User: The target is a galectin from Clupeocephala, possibly one domain of it: MVFTVKDMTFKAGQELTISGKPKSGCSLFSINIGHDADNIALHFNPRFNYKSDSNIIICNSNQGGWGQEQREHSFPFDQDESFKVVFTFNNDQFYIKLPNGTMLSFPNRFGDDGFKHIDVQGDVKVQGIKIK

The starting binder is a nanobody: QVQLQESGGGLVQAGGSLRLSCAASGTTDSIVRMGWYRQAPGKERELVAGITRDGRPAYADSVKSRFTISRDNAKNTVYLQMNSLKPEDTAVYYCAADTNRNLPDLYWGQGTQVTVSS

The predicted pose of the binder on its target:
Amino acid sequence: MVFTVKDMTFKAGQELTISGKPKSGCSLFSINIGHDADNIALHFNPRFNYKSDSNIIICNSNQGGWGQEQREHSFPFDQDESFKVVFTFNNDQFYIKLPNGTMLSFPNRFGDDGFKHIDVQGDVKVQGIKIK
Amino acid sequence: QVQLQESGGGLVQAGGSLRLSCAASGTTDSIVRMGWYRQAPGKERELVAGITRDGRPAYADSVKSRFTISRDNAKNTVYLQMNSLKPEDTAVYYCAADTNRNLPDLYWGQGTQVTVSS
């Protein structure tokens, strides 16, 4: 499943809130922020079970290829349970507030202050998307 | 399955040029992008340049303007033209093929050594 947000630009200093619910049997899902499907500044990828990964969040970027992974062991997601994740950023960093209140950071490798592409992929029901 | 074969590495003086090639075989219709990564001793593998099936290139900041990636779709081959080489570019260069836009589950070549002497 791919859910793409149309006609929204996420600018530095704004908050992007994504609410969703991983489906029964969800292996992984991702929230992707960038310029288009091939230029992703933040790939936020909770993995319940994928190859050797179990209950871990992967953050990465993709600009003609995948960059260096950042792995986070705090995993406040469950199948069939609703979540909220809040994203913000500046030219240097993304900040990600997880459902349990943990704050992650990930470098803004593009260095841009605005992104027009947002999508959600995987076995997840998107329940809300808000920029303020 | 995808198999990747690199060629074109070697020893070159600073300021010189090299051209790397990577030929893909196997289930090449599944490839959505190809690219080059490099790994220097004691460092992690890093993205250098990538190119999508439709020919859109992207580059790491450290190589922008000096390296050019290109693609020959008929031969399923990507090339990396490396100009104005610096000792810092010394690394094993790996070709990679991505068959999934959402997951970093890459196919890798065996690597080719590039050594830039001062």
């Amino acid at each position: 499943m791919v859910f793409t947000v149309k006609d929204m630009t996420f600018k530095a200093g704004q908050e992007l809130t994504i609410s969703g619910k991983p489906k029964s049997g969800c292996s992984l899902f991702s929230i992707n922020i960038g310029h288009d499907a091939d230029n992703i500044a933040l790939h936020f990828n909770p993995r319940f079970n994928y190859k050797s990964d179990s209950n871990i969040i992967i953050c990465n970027s993709n600009q003609g290829g995948w960059g260096q992974e950042q792995r986070e062991h705090s995993f406040p997601f469950d199948q069939d349970e609703s979540f909220k994740v809040v994203f913000t950023f500046n030219n240097d960093q993304f900040y990600i507030k997880l459902p349990n209140g943990t704050m992650l950071s990930f470098p803004n490798r593009f260095g841009d202050d605005g992104f027009k592409h947002i999508d959600v992929q995987g076995d997840v029901k998107v329940q809300g998307i808000k920029i303020k | 399955q995808v198999q990747l074969q690199e060629s074109g590495g070697g020893l070159v003086q600073a300021g010189g040029s090299l051209r790397l090639s990577c030929a893909a075989s196997g289930t090449t219709d599944s490839i959505v992008r190809m690219g080059w990564y490099r790994q220097a001793p004691g460092k992690e593998r890093e993205l250098v340049a990538g190119i999508t099936r439709d020919g859109r290139p992207a580059y790491a900041d450290s190589v922008k303007s000096r390296f050019t990636i290109s693609r020959d779709n008929a031969k399923n081959t990507v090339y990396l033209q490396m100009n104005s080489l610096k000792p810092e570019d010394t690394a094993v260069y790996y070709c990679a093929a991505d068959t999934n836009r959402n997951l970093p589950d890459l196919y890798w070549g065996q690597g080719t050594q590039v050594t830039v002497s001062s």

Where does it sit?

Reply: It covers target strands bearing His43 and Arg47, and loops bearing Asp38, Tyr50, Lys51 and Asn62 to Glu69. Its CDR3 and framework Tyr37 gather around target Trp66. Numbering is sequential along each chain, not an antibody scheme. All structures and binding changes here are computed predictions rather than measurements.

User: The first candidate has Asn102Arg and Leu103Ile in CDR3. Asn102 hydrogen-bonds to target Ser30 and His43 and touches Gln121; Leu103 lies against target Leu28 and Tyr50, its backbone bonding to Trp66. Should I expect a boost in binding?

Reply: No, expect little change, so the start remains the running best. Arg102 only grazes the target, and Ile103 loses the backbone bond but keeps the packing. Those hydrogen bonds appear dispensable.

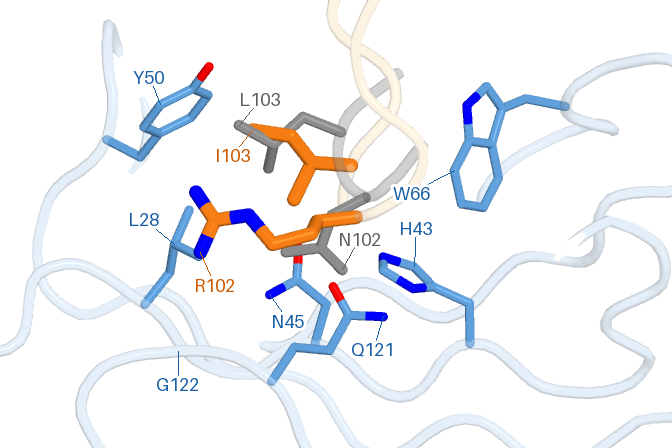
Asn102Arg and Leu103Ile near target Leu28, His43 and Tyr50, with old side chains gray, new ones orange and target residues blue. Throughout, dashed lines are the polar contacts of just the one model drawn; the description keeps to bonds found in a majority of the models.

User: In CDR2, Gly50 and Ile51 only brush target Gly64. Is Gly50Ser with Ile51Val likely to gain or lose affinity?

Reply: Likely to gain a great deal, making this the running best. Ser50 hydrogen-bonds to the backbone of target Gly64, while Val51 has no lasting contact. Binder Arg33 trades its salt bridge with target Asp38 for a bond to that same backbone, and binder Leu47 packs there too. A small hydroxyl plausibly helps anchor this exposed loop.

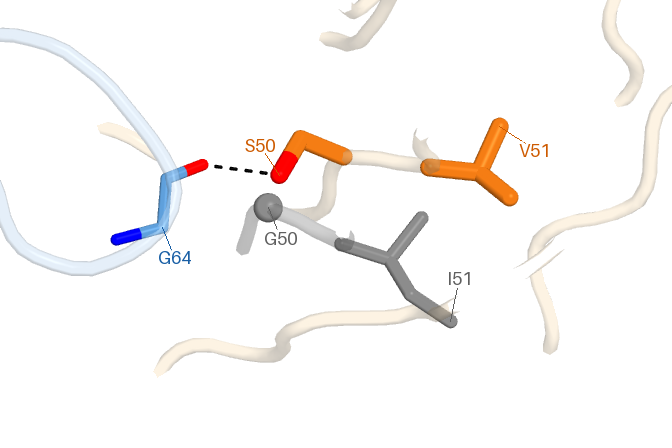
Gly50Ser and Ile51Val beside target Gly64.

User: Ala58 in CDR2 now rests on target Gly64, and Leu106 in CDR3 on target Trp66. Do Ala58Tyr and Leu106Met strengthen binding?

Reply: Yes, predicted binding strengthens, and both join the running best. Tyr58 spans target Gln63 and Gly64, Met106 stays on target Trp66, and binder Arg33 gains a hydrogen bond to target Asn62. The ring's broader coverage may help, though either mutation could be responsible.

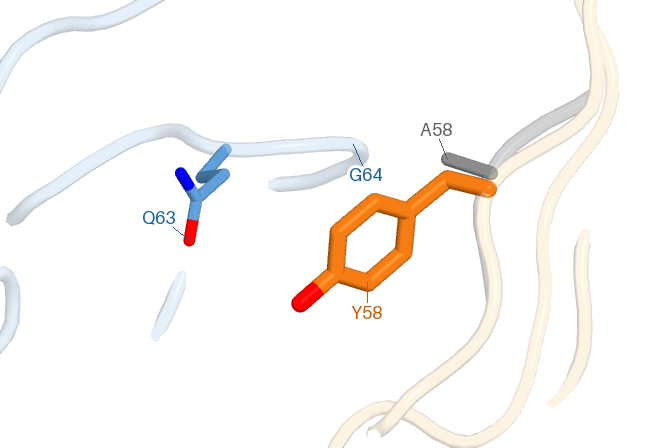
Ala58Tyr beside target Gln63 and Gly64.

User: Arg33 in CDR1 bonds to target Asn62 and Gly64, and Asp98 in CDR3 to target Trp66. Do Arg33Gly and Asp98Arg reduce affinity?

Reply: Yes, predicted affinity falls sharply. The pose shifts, both new residues make only glancing contact, and binder Leu47 and Tyr58 stop packing against target Gly64. Removing one long side chain while enlarging another and reversing its charge probably unsettles the hold on this loop.

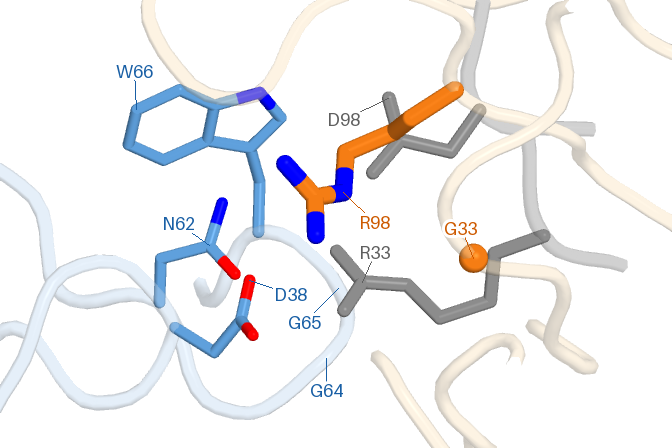
Arg33Gly and Asp98Arg near target Asp38, Asn62, Gly64 and Trp66.

User: Binder Tyr58 covers target Gln63 and Gly64, while Leu103 meets target Leu28, Tyr50 and Trp66. Is Tyr58Val with Leu103Pro predicted to be the better binder?

Reply: No, predicted much worse. Val58 reaches only target Gly64. Pro103 keeps its packing but loses the backbone bond, and binder Asp105 loses its hold on target Tyr50. Reduced coverage and a constrained CDR3 backbone could both contribute.

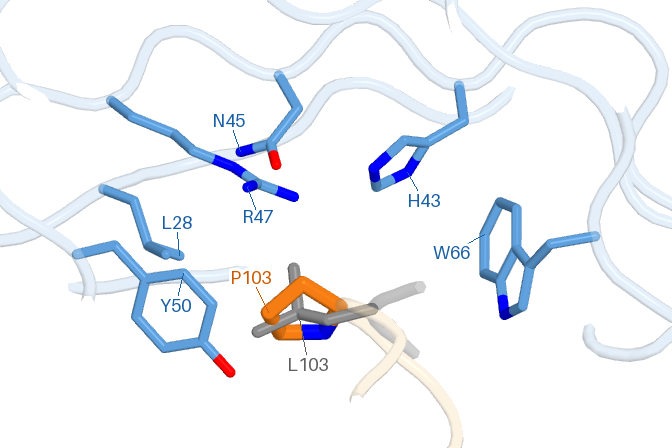
Leu103Pro near target Leu28, Tyr50 and Trp66.

User: Binder Arg33 and Ser50 both bond to the backbone of target Gly64. Should I expect Arg33Asn with Ser50Asp to boost binding?

Reply: No, expect a steep decline. The candidate cannot be placed reliably, so its contacts are unknown. Asparagine may be too short, and a carboxylate would be a poor partner for a backbone carbonyl.

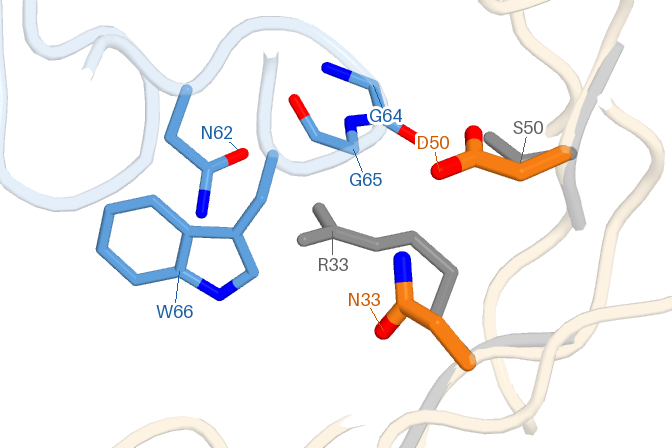
Arg33Asn and Ser50Asp laid onto the earlier pose, near target Asn62, Gly64 and Gly65.

User: Binder Asn102 now leans on target Gln121, and Met106 on target Trp66. Is Asn102Ile with Met106Pro likely to gain or lose affinity?

Reply: Likely to lose a lot. Ile102 keeps that contact and adds a backbone bond to target His43, but Pro106 scarcely reaches target Trp66, and binder Asp98 loses its bond there. Poorer packing around the tryptophan is one plausible cause.

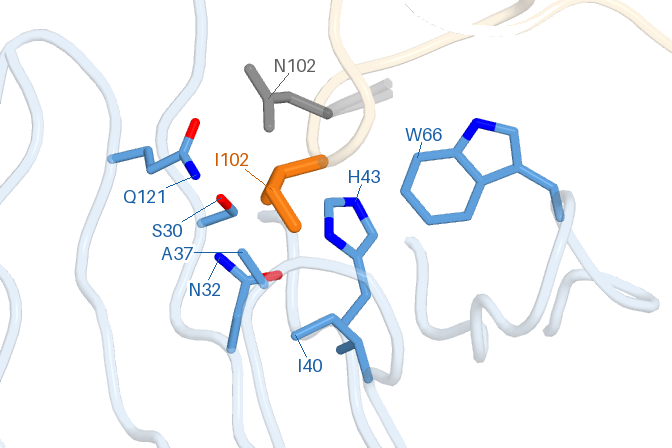
Asn102Ile near target His43, Trp66 and Gln121.

User: Asp29 in CDR1 has no stable contact, while Ser50 bonds to target Gly64. Do Asp29Ser and Ser50Gly strengthen binding?

Reply: No, modelled binding gets much weaker. Ser29 also makes no lasting contact, and target Gly64 loses its bonds to binder positions 50 and 33, along with packing from binder Leu47. This suggests that Ser50 supports a small network of contacts.

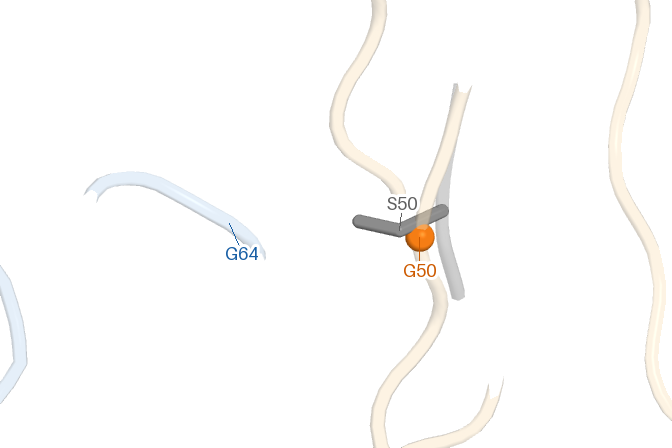
Ser50Gly beside target Gly64.

User: In CDR3, Arg101 forms a salt bridge with target Asp38, and Pro104 sits against target Trp66. Do Arg101Thr and Pro104Val reduce affinity?

Reply: Yes, computed affinity decreases. Thr101 loses the bridge, while Val104 touches target Asn60 and Trp66 and bonds through its backbone to target Arg47. These additions may not compensate for a much smaller residue at 101, but the effects are not separated.

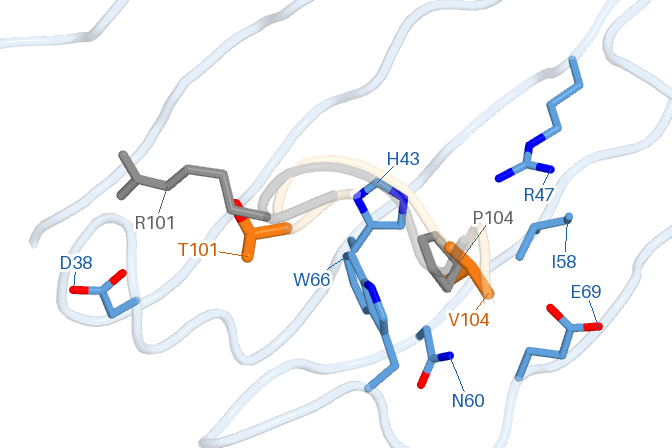
Arg101Thr and Pro104Val near target Asp38, Arg47, Asn60 and Trp66.

User: Binder Ser50 bonds to target Gly64, and Leu103 contacts target Leu28, Tyr50 and Trp66. Is Ser50Gly with Leu103Asn predicted to bind better?

Reply: No, predicted far worse. The network around target Gly64 unravels again, and Asn103 retains only target Leu28. A second large loss with Gly50 supports the serine's importance, though a polar amide may also suit leucine's hydrophobic patch poorly.

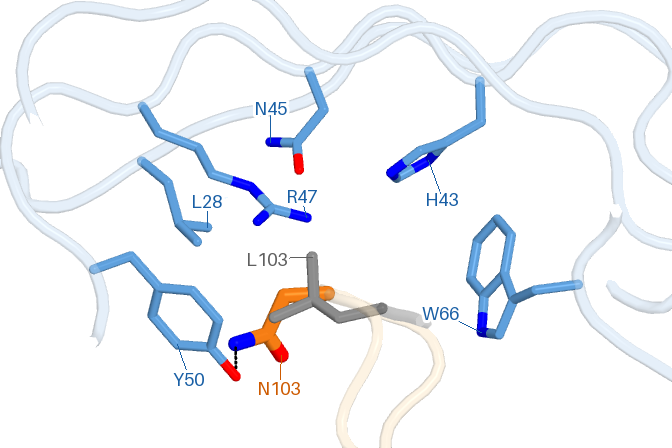
Leu103Asn near target Leu28, Tyr50 and Trp66.

User: Should I expect a boost from Tyr58Phe and Leu103His? Tyr58 lies on target Gln63 and Gly64, and Leu103 on target Leu28 and Tyr50.

Reply: No, expect a decline. Both keep that packing, and His103 bonds to target Tyr50 instead of Trp66. The contacts do not readily explain the loss; the missing hydroxyl or histidine's polarity might matter.

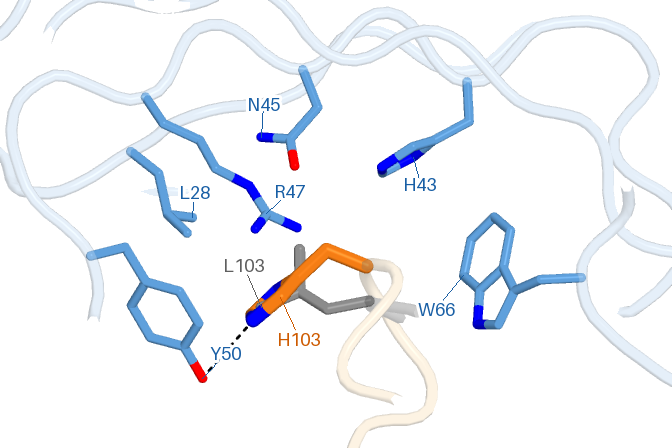
Leu103His near target Leu28, Tyr50 and Trp66.

User: Binder Pro104 touches target Trp66, while Asp105 hydrogen-bonds to target Tyr50 and pairs with Lys51. Is Pro104Ala with Asp105Asn likely to gain or lose affinity?

Reply: Likely to lose affinity. Ala104 keeps target Trp66 and gains a backbone bond to target Arg47, but Asn105 only skims the surface. Losing the negative charge opposite the lysine is a reasonable explanation.

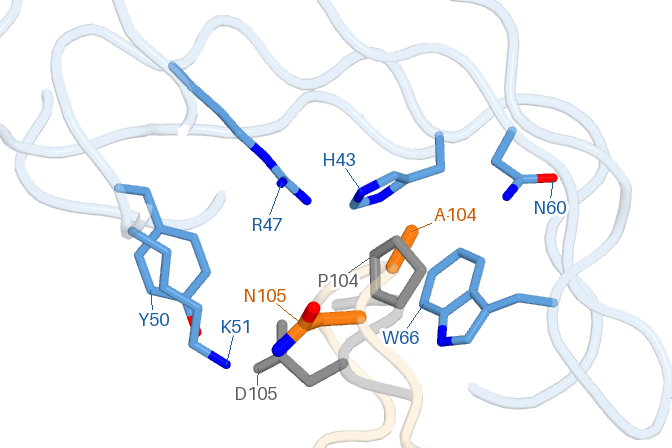
Pro104Ala and Asp105Asn near target Arg47, Tyr50, Lys51 and Trp66.

User: Binder Arg101 pairs with target Asp38, and Asn102 touches target Gln121. Do Arg101Lys and Asn102Ile strengthen binding?

Reply: No, predicted binding weakens greatly. Lys101 keeps the charge but not the salt bridge, and Ile102 still meets target Gln121. Both candidates containing Ile102 fare badly, so it may share the blame, although its contacts do not show why.

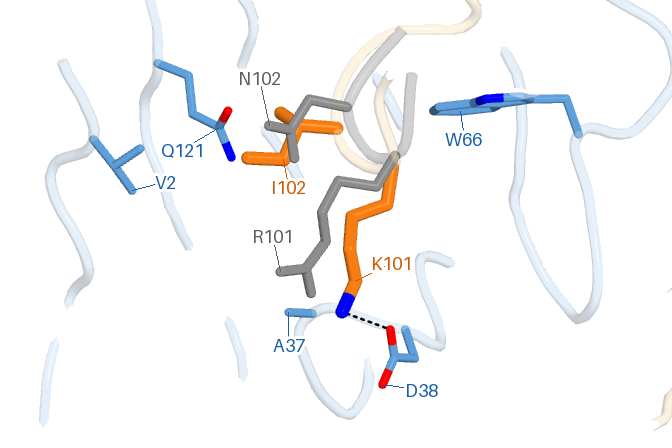
Arg101Lys and Asn102Ile near target Asp38, Trp66 and Gln121.

User: Binder Tyr58 covers target Gln63 and Gly64, and Asp105 holds target Tyr50 and Lys51. Do Tyr58Ala and Asp105Ile reduce affinity?

Reply: Yes, expected affinity drops heavily, and no dependable pose emerges. Removing an aromatic ring and a charge pair probably weakens two separate parts of the interface at once.

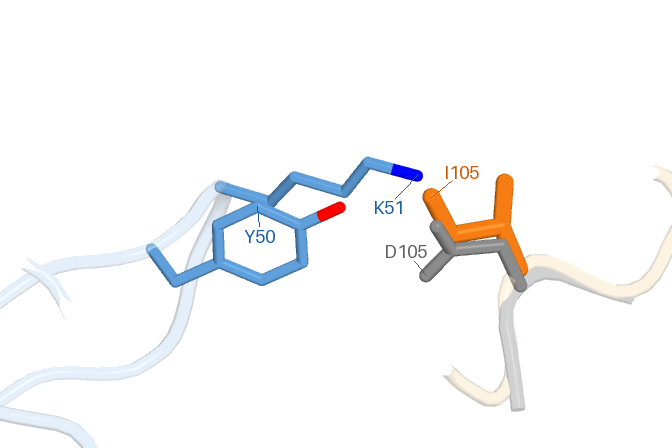
Asp105Ile laid onto the earlier pose, beside target Tyr50 and Lys51.

User: With Tyr58 on target Gln63 and Gly64, and Asn102 on target Gln121, is Tyr58Met plus Asn102Gln predicted to be the better binder?

Reply: No, predicted much worse. Gln102 keeps its packing, but Met58 loses target Gln63, as valine does. That hints at a preference for a ring at 58, without excluding a cost from the longer glutamine.

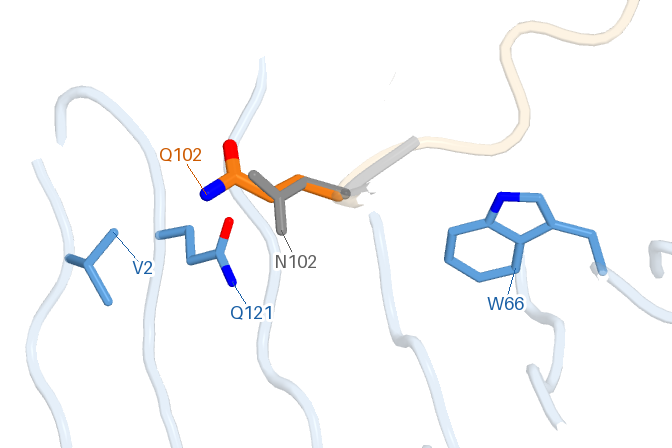
Asn102Gln near target Val2, Trp66 and Gln121.

User: In CDR3, Thr99 has no persistent contact, and Pro104 rests on target Trp66. Should I expect Thr99Val with Pro104Phe to boost binding?

Reply: Yes, a boost is likely, and this becomes the running best. Val99 makes no steady contact either. Phe104 packs against target Trp66 and Glu69, and its backbone bonds to target Arg47. Valine and alanine make that bond in losing candidates, so the ring's reach may matter more, though the accompanying mutations differ and Val99 could contribute.

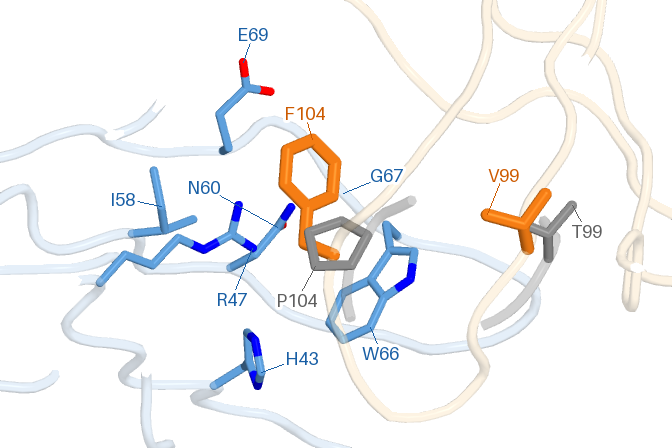
Thr99Val and Pro104Phe with target Arg47, Trp66 and Glu69.

User: Also in CDR3, Asn100 grazes target Trp66, and Arg101 pairs with target Asp38. Do Asn100Phe and Arg101Trp reduce affinity?

Reply: No, predicted affinity seems steady, and the running best stands. Both rings touch only lightly. The salt bridge goes, as does binder Asp98's bond to target Trp66, while binder Asn102 gains a bond to target Gln121. Neither lost interaction appears essential in this setting.

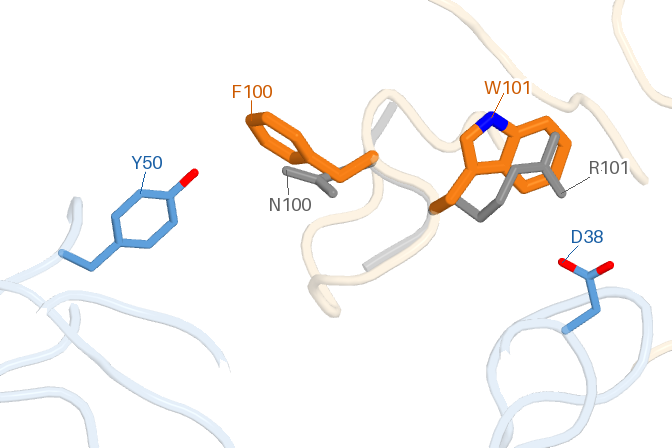
Asn100Phe and Arg101Trp with target Asp38 and Tyr50.

User: Which design is best overall?

Reply: The one carrying Gly50Ser, Ile51Val, Ala58Tyr, Thr99Val, Pro104Phe and Leu106Met: QVQLQESGGGLVQAGGSLRLSCAASGTTDSIVRMGWYRQAPGKERELVASVTRDGRPYYADSVKSRFTISRDNAKNTVYLQMNSLKPEDTAVYYCAADVNRNLFDMYWGQGTQVTVSS

It is predicted to bind far better than the start, with a confidently modelled interface.

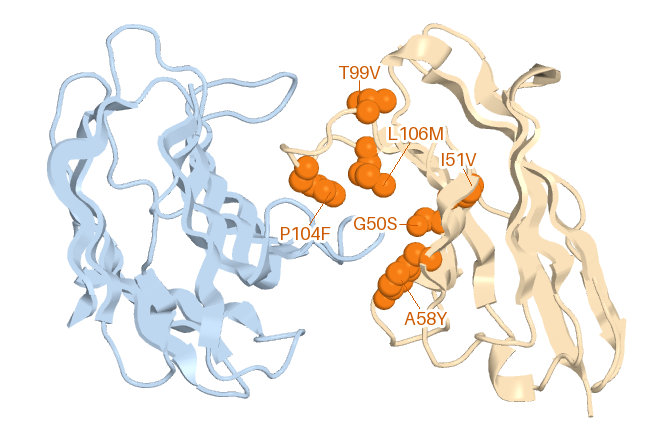
The final complex, with the target pale blue, the binder pale orange and side chains that differ from the start as orange spheres.

User: What does this target want from a binder?

Reply: The predictions favor a firm hold on the loop around target Gly64, with binder Ser50 and Arg33 hydrogen-bonding to its backbone and Leu47 and Tyr58 packing alongside. They also favor aromatic and hydrophobic side chains around target Trp66, supplied by binder Tyr37, Phe104 and Met106. An aliphatic leucine or isoleucine at binder position 103 suits target Leu28 and Tyr50, and an aspartate at 105 suits target Lys51.

They disfavor candidates that shorten binder Arg33, put glycine or aspartate at 50, replace Tyr58, neutralize Asp105, make 103 polar, or put proline at 103 or 106. Positions 101 and 102 are less clear, since neutral candidates carry Trp101 or Arg102, while losing ones carry Thr101, Lys101, Ile102 or Gln102. Because the mutations come in pairs, each preference is an inference, with the strongest support for serine at 50.